A small DNA-binding domain presents an awkward chemical problem: much of its surface is polar or charged, and an antibody has to compensate for the water it strips from those groups. The target here is a LexA repressor DNA-binding domain-containing protein from an unclassified Acidovorax, and the binder is an antibody Fv.

Target sequence: MKTRKQRPLTSRQQQVLAFMREFFLDNDQIPPIHAIQEKFEFASINAATSHVMALARKGFIEKNLVGKWKFARGQKEGAC

Starting Fv: VH: QVQLVQSGAELKKPGASVKLSCKASGYDFEDYGFSWVKQATGQGLEWIGEIYPYLGTTYYNEKFKGRATLTADKSTSTAYMELRSLRSEDSAVYFCARLDPEDDVYIWGTGTTVTVSS VL: DIQMTQSPSSLSASVGDRVTITCKASDHIKGYLAWYQQKPGQAPRLLISGATKLETGVPSRFSGSGTGKDYTLTISSLQPEDFATYYCQQLYSLPGTFGGGTKVEIK

Predicted structure:
Amino acid sequence: MKTRKQRPLTSRQQQVLAFMREFFLDNDQIPPIHAIQEKFEFASINAATSHVMALARKGFIEKNLVGKWKFARGQKEGAC
Amino acid sequence: QVQLVQSGAELKKPGASVKLSCKASGYDFEDYGFSWVKQATGQGLEWIGEIYPYLGTTYYNEKFKGRATLTADKSTSTAYMELRSLRSEDSAVYFCARLDPEDDVYIWGTGTTVTVSS
Amino acid sequence: DIQMTQSPSSLSASVGDRVTITCKASDHIKGYLAWYQQKPGQAPRLLISGATKLETGVPSRFSGSGTGKDYTLTISSLQPEDFATYYCQQLYSLPGTFGGGTKVEIK
């Protein structure tokens, strides 16, 4: 099974992930796409969605059994 | 530099299917969504749908739902759009487009002309 | 799906004229709207994102405005190279729908 750690997160991807963790701590939920779009002033929902997909590919989030995003194991809060 | 290279022109009869390709280069293919846009001669732009290649997640314009199928092949970095049950009004140029989320700049393919005639 | 109604469908104007094109969304899109220019035989060119943000390399005679459901593209002094068709696209929700287009013809 191939490990998918091909590239480190970009600076913007790190910021999105940090926002997702902060939002989760405050709300017990992963932020909706529009919250990410507004927080980072992306010009389109497509840009916000692309950042979320990049985080998933790099192993930080994954789909749960009902198709909603959750943090991958050990990623809910920043690993130190 | 990112480029989107689209497949060549297609001549089809009514009722046939066509599968168009959009090959991307120069980046992590799975990180970006791909949009497909139709433009019939002398007509406006019409969004067909979008695919996010990592999970194969798709969104469709209701007008094309049931006839259009978007797929992606990550091993070849290629997005595909299949349109079934072709009609003469499907004659158009079909563009693929990708938003670069870092720069908020759309990258457009060169377009593929599909001609549907009896 | 959010529908975009663009008007006028076409117009003729002289060099130097002020041109105004409008798009109305069927639901609130909170300023998530792009404007494109397209010349014959070419792919669309992004002019404005976020309703008002002028893209790099786009002349300052282009400007965008609007809120809620109603958005406007303005060309303050039409130039010969501005002969094209213009489209809006809402980018608030998927699917990102386009307006019907406005063909600008130079007299």

All structures and binding effects below are computed, with none measured. Binder residues are marked HC (heavy chain) or LC (light chain), unmarked residues belong to the target, and numbering runs sequentially along each chain. Each mutant is compared with its parent, the best design up to that point.

When HC Y52S and LC Y32F are introduced, the predicted complex is about as tight as before. The substitutions remove a ring from CDR-H2 and a hydroxyl from CDR-L1, but neither Fv docks convincingly, so there are no contacts to compare. The starting design remains the parent.

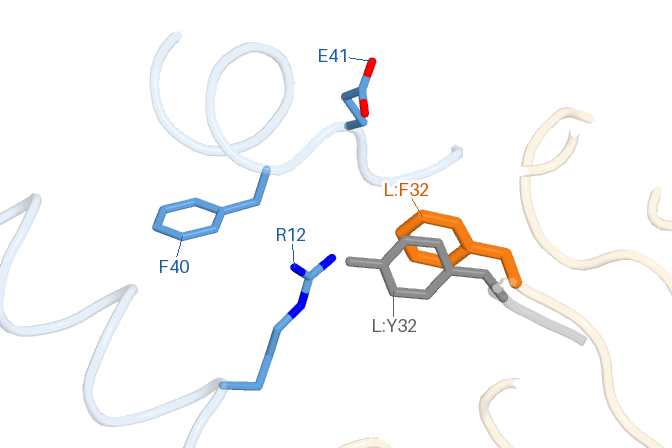
LC Y32F near Arg12, Phe40 and Glu41, with the parent laid onto the new pose (old side chain gray, new one orange, target residues blue). Here and below, any dashes link polar atoms that lie close in one sampled model; some don't hold up in repeat predictions, and the text doesn't count them.

Here LC Y32K and LC G50N are examined. Predicted binding is enhanced, and a defined pose emerges. LC Lys32 lies against Gln37 and hydrogen-bonds to the Phe42 backbone, while LC Asn50 in CDR-L2 rests on Ala43. A long, flexible donor plausibly suits an exposed backbone carbonyl, although this mutant cannot separate the two effects. Both substitutions carry forward.

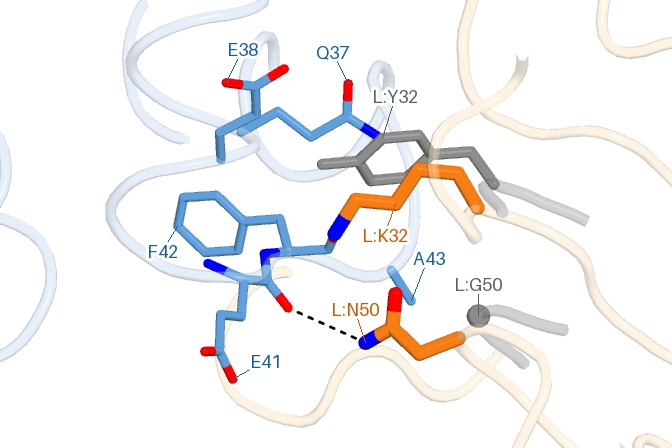
LC Y32K and LC G50N with Gln37, Glu38, Glu41, Phe42 and Ala43.

Carrying HC L99R, the Fv is probably a much weaker binder than the parent. This CDR-H3 leucine sits against Asn46 and Ala47, and with arginine there is no longer a reliable pose. The spot likely has little room for a long, charged side chain, and leucine stays.

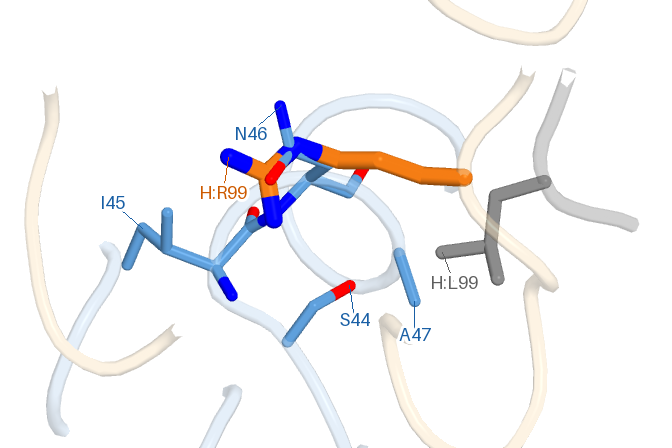
HC L99R laid onto the parent's pose, beside Ser44, Ile45, Asn46 and Ala47.

Predicted affinity for the HC D104F mutant goes down sharply. HC Asp104, also in CDR-H3, contacts Phe42 and Ala43 and hydrogen-bonds to the Ala43 backbone. Phenylalanine is bulkier and cannot make that bond, which may be why the docking becomes uncertain. The aspartate is retained.

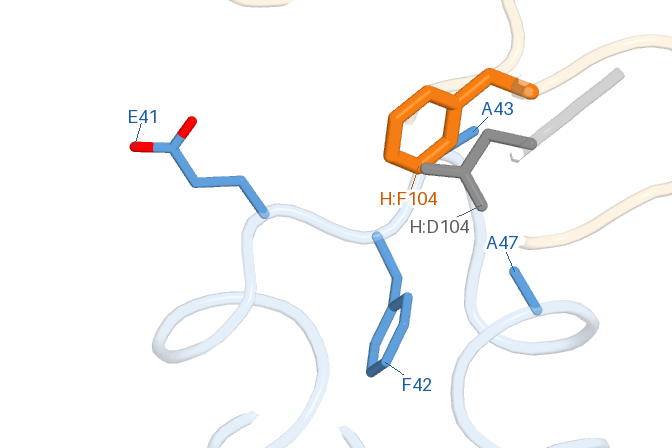
HC D104F with Glu41, Phe42, Ala43 and Ala47.

Once HC D31S and HC S35R are made in CDR-H1, binding is expected to decrease. In the parent, HC Asp31 touches Ala54 and forms a salt bridge with Arg57, while HC Ser35 grazes Asn46. The mutant cannot be placed reliably and is dropped. Either the missing charge pair or crowding near Asn46 could be responsible.

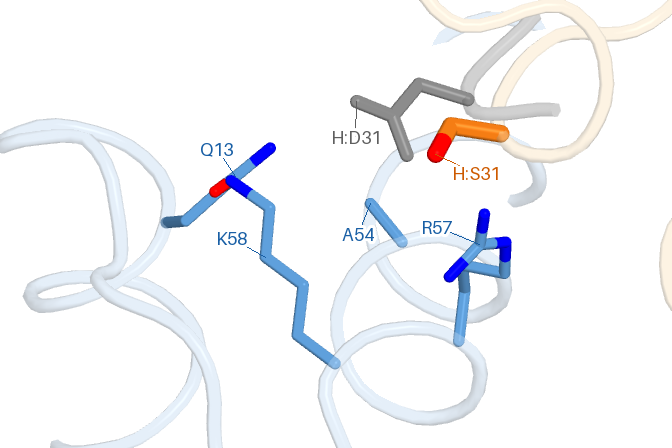
HC D31S with Gln13, Ala54, Arg57 and Lys58.

The prediction for HC Y52F is affinity-neutral. The ring keeps its contacts with Thr49 and Met53 and trades a hydrogen bond to Asn46 for simple packing. Elsewhere, HC Tyr106 gains a bond to Ser44 as HC Asp104 loses its bond to Ala43. The hydroxyl looks dispensable, but the parent stands.

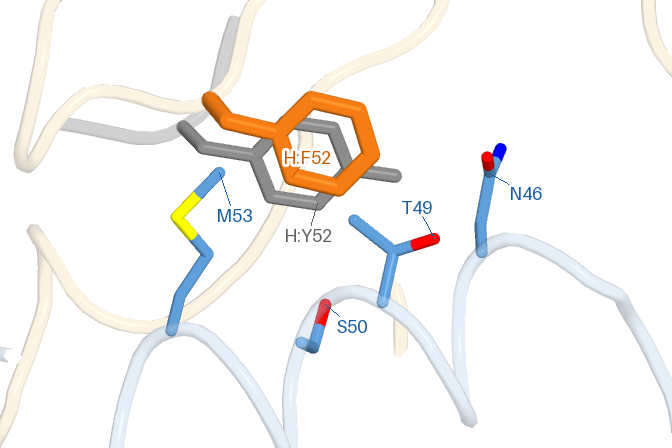
HC Y52F with Asn46, Thr49, Ser50 and Met53.

When LC G96L is introduced in CDR-L3, the modelled complex is tighter. Glycine makes no steady contact, and leucine only brushes Ile45 and Asn46, which hardly explains the gain. The effect may be indirect: HC Tyr32 now reaches Gln13 and Ser50, and HC Tyr52 bonds to the Asn46 backbone, although the salt bridge from HC Asp28 to Arg57 goes. This mutant becomes the parent.

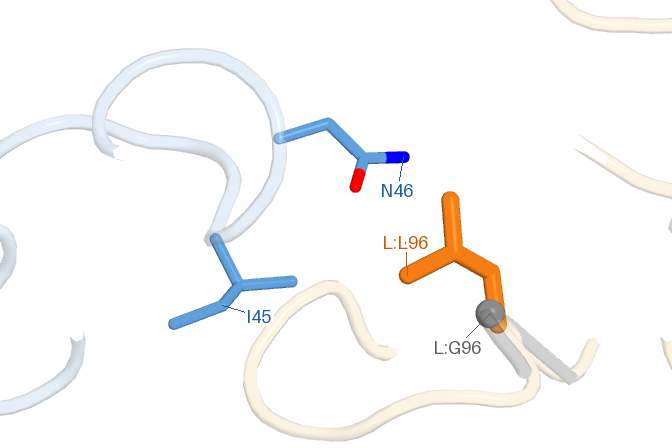
LC G96L beside Ile45 and Asn46.

Here the substitutions are HC G33S and LC L94N, and computed binding is enhanced. In CDR-L3, leucine packing on Ile45 gives way to an asparagine that hydrogen-bonds to Asn46, a natural pairing because amides both donate and accept. In CDR-H1, glycine's backbone bond to Ser50 is replaced by light serine contacts with Asn46 and Ser50. The new bond may help, but the credit belongs to the pair, and both are kept.

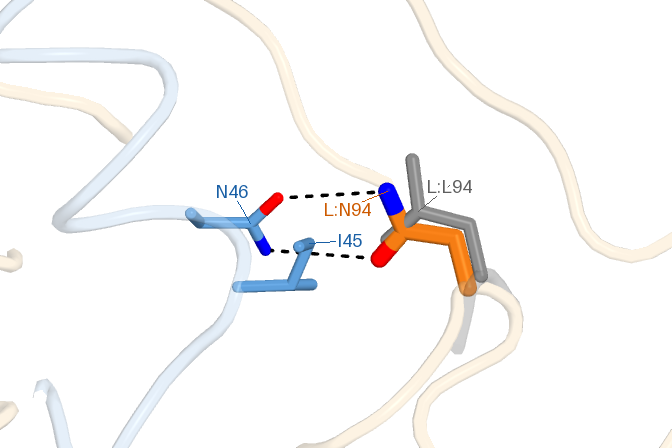
LC L94N beside Ile45 and Asn46.

Carrying HC T57D and HC Y106F, the Fv probably binds far more weakly. HC Asp57 in CDR-H2 preserves threonine's contact with Met53 and adds a salt bridge to Lys63. However, HC Phe106 in CDR-H3 can only lean on Asn46 where tyrosine hydrogen-bonds to it, and HC Tyr52 and LC Asn94 lose their bonds to Asn46 too. Covering that amide while removing its partners likely costs more than the salt bridge repays. Neither substitution is kept.

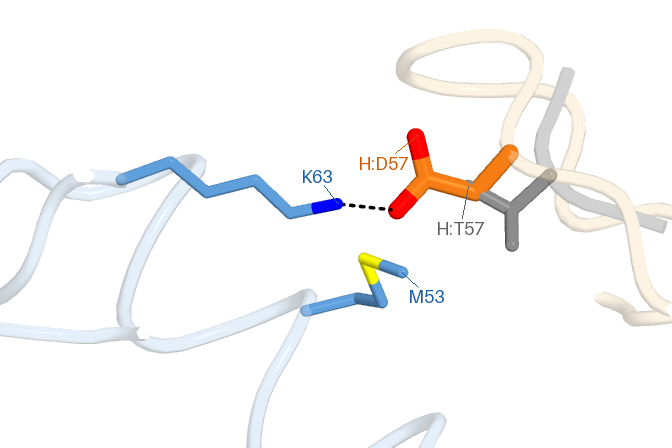
HC T57D with Met53 and Lys63.

Predicted affinity for HC E30A stays about the same. This CDR-H1 glutamate lies along Arg57 without forming a salt bridge, and alanine scarcely reaches it. The contact seems to be worth little, and the parent is unchanged.

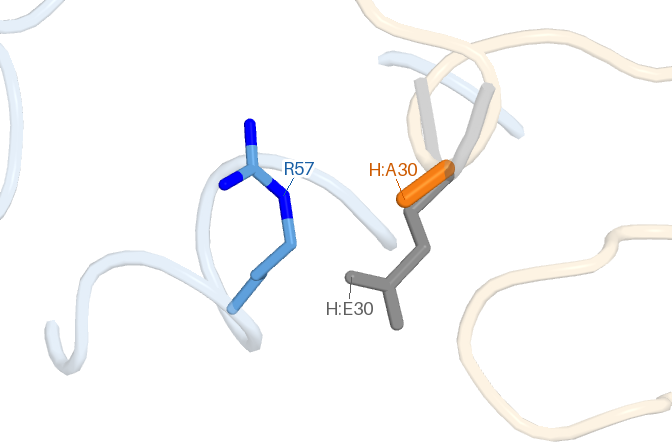
HC E30A beside Arg57.

Once HC D31G and HC Y52F are combined, binding is expected to increase. HC Gly31 gives up the salt bridge to Arg57 and only skims that residue and Ser50, but HC Asp28 takes over the pairing. HC Phe52 still covers Asn46, Thr49, Ser50 and Met53, although hydrogen bonds to Asn46 are lost both here and at HC Glu50. Since HC Y52F alone is neutral in an earlier parent, the glycine or the combination may be responsible, perhaps by letting CDR-H1 settle differently. Both carry forward.

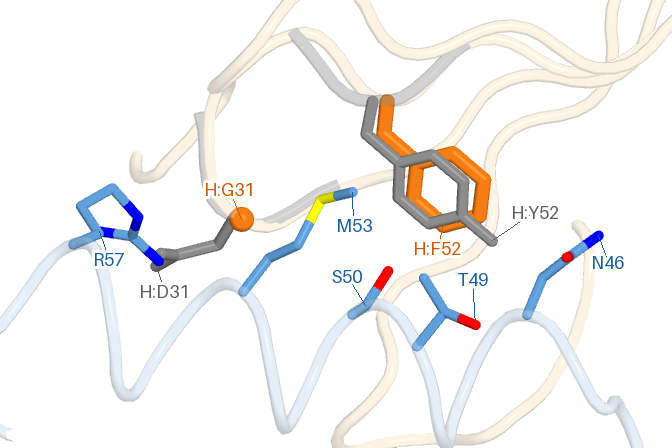
HC Y52F and HC D31G with Asn46, Thr49, Ser50, Met53 and Arg57.

The prediction for HC G31Y with LC L91Q is affinity-neutral. HC Tyr31 adds hydrogen bonds to Gln13, His51 and, through its backbone, Ser50. Meanwhile HC Glu102 loses its bond to His51 and its packing against Thr10, so gains and losses may cancel. LC Gln91 in CDR-L3 reproduces leucine's contact with Ser44 and its bonds to Gln37 and Ile45, which use the binder's main chain. The parent stands.

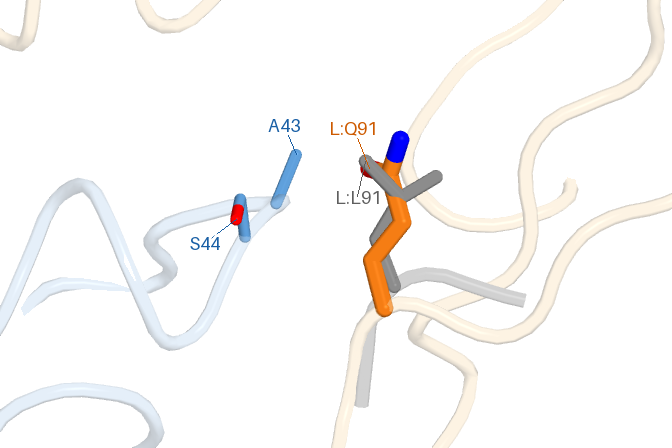
LC L91Q with Ala43 and Ser44.

When HC E102I is introduced in CDR-H3, the predicted complex is much weaker. Glutamate hydrogen-bonds to Thr10 and His51, whereas isoleucine merely touches His51, and nearby HC Leu99 and HC Pro101 lose some packing. This polar patch appears to need an acceptor, so the glutamate stays.

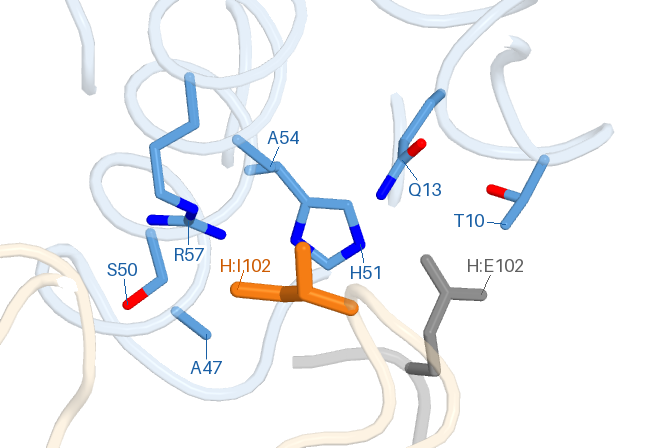
HC E102I with surrounding residues including Thr10, Gln13 and His51.

Here LC L91M and LC L96R are examined together. Modelled binding is greatly diminished. The pose shifts, and LC Met91 is left grazing Ala43 without the backbone bonds to Gln37 and Ile45. LC Arg96 brushes Ala43 and Ala47, where leucine sits near Ser44, Ile45 and Asn46. Because LC position 91 accommodates glutamine, the bulky, charged arginine is the likelier cause, though it is not tested alone. Both are discarded.

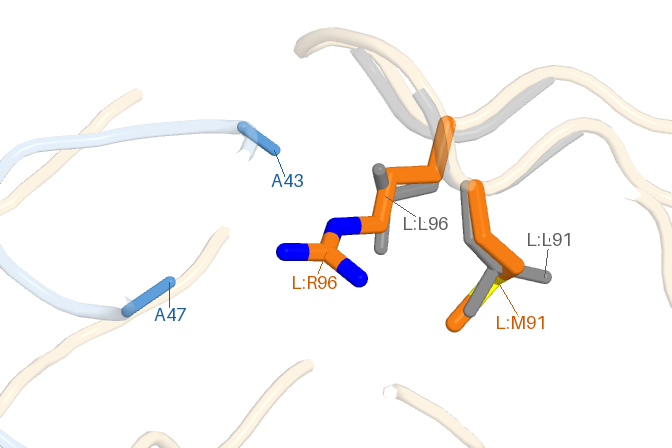
LC L91M and LC L96R near Ala43 and Ala47, with the parent laid onto the new pose.

Carrying HC L55V and HC L99F, the Fv is probably a far weaker binder. In CDR-H2, the shorter valine contacts Met53 in place of Trp69. HC Phe99 keeps Ala47 but loses Asn46, and the bonds from HC Glu102 to His51 and from HC Asp104 to the Ser44 backbone disappear. The ring may displace CDR-H3, though losing Trp69 could also matter. Both leucines stay.

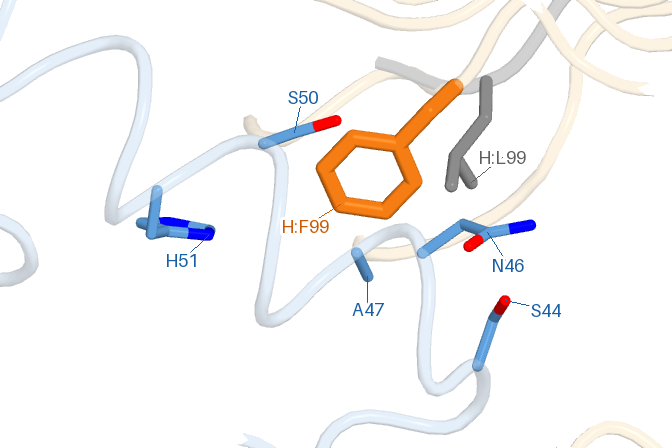
HC L99F with Ser44, Asn46, Ala47, Ser50 and His51.

Predicted affinity for HC L99W with HC D104F goes down. Tryptophan lies against Ala43 and Ala47, giving up Asn46. HC Phe104 meets Arg12, abandoning aspartate's hydrogen bonds to the Ala43 and Ser44 backbone. Large aromatics again seem poorly matched to these positions, and the mutant is dropped.

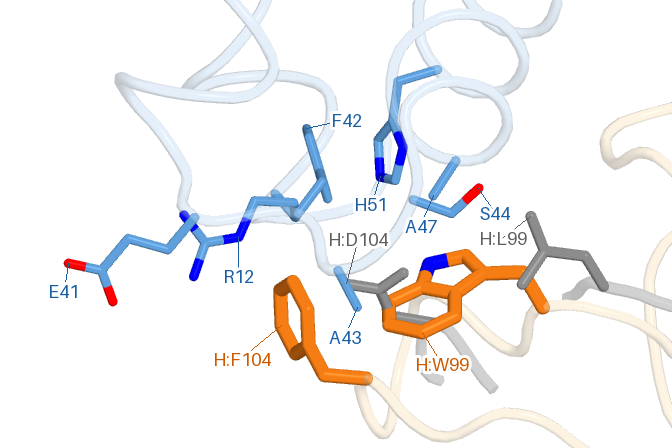
HC D104F and HC L99W with residues including Arg12, Ala43, Ser44 and Ala47.

Once LC N50G restores the original glycine, binding is expected to stay level with the parent. Asparagine's bond to the Glu41 backbone goes and the Ala43 contact becomes faint, apparently at little cost. This hints that LC Lys32 is the more important half of the earlier pair, although the background has since changed. The parent keeps LC Asn50.

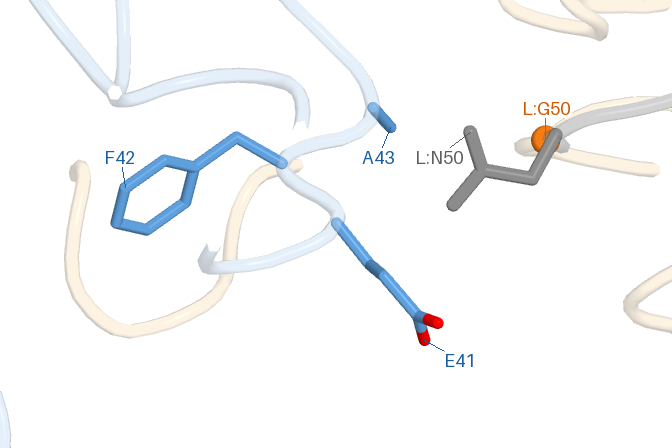
LC N50G with Glu41, Phe42 and Ala43.

The best design overall carries HC D31G, G33S and Y52F together with LC Y32K, G50N, L94N and G96L. It has a confidently modelled interface and is predicted to bind far better than the starting Fv.

Final Fv: VH: QVQLVQSGAELKKPGASVKLSCKASGYDFEGYSFSWVKQATGQGLEWIGEIFPYLGTTYYNEKFKGRATLTADKSTSTAYMELRSLRSEDSAVYFCARLDPEDDVYIWGTGTTVTVSS VL: DIQMTQSPSSLSASVGDRVTITCKASDHIKGKLAWYQQKPGQAPRLLISNATKLETGVPSRFSGSGTGKDYTLTISSLQPEDFATYYCQQLYSNPLTFGGGTKVEIK

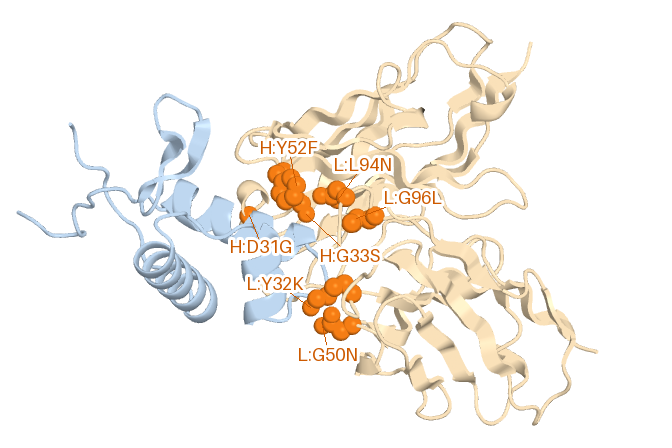
The final complex, with the target pale blue, the binder pale orange and side chains that differ from the start as orange spheres.

For this target, the predictions favor compact packing around Asn46 and Ala47, surrounded by well-placed hydrogen bonds. CDR-H3 carries much of this, with leucine at HC 99, a carboxylate at HC 102 for Thr10 and His51, and another at HC 104 for the Ala43 and Ser44 backbone. Asn46 is best left with polar partners such as HC Tyr106 and LC Asn94, while a plain aromatic ring suffices at HC 52. On the light chain, the favored designs have lysine at LC 32 reaching the Phe42 backbone, leucine at LC 96, and intact main-chain bonds at LC 91.

HC 30, HC 31 and LC 50 appear more forgiving. The predictions argue against arginine or aromatics at HC 99, against hydrophobic replacements for HC Glu102 and HC Asp104 and, from paired substitutions only, against arginine at HC 35 or LC 96 and removal of the HC Tyr106 hydroxyl.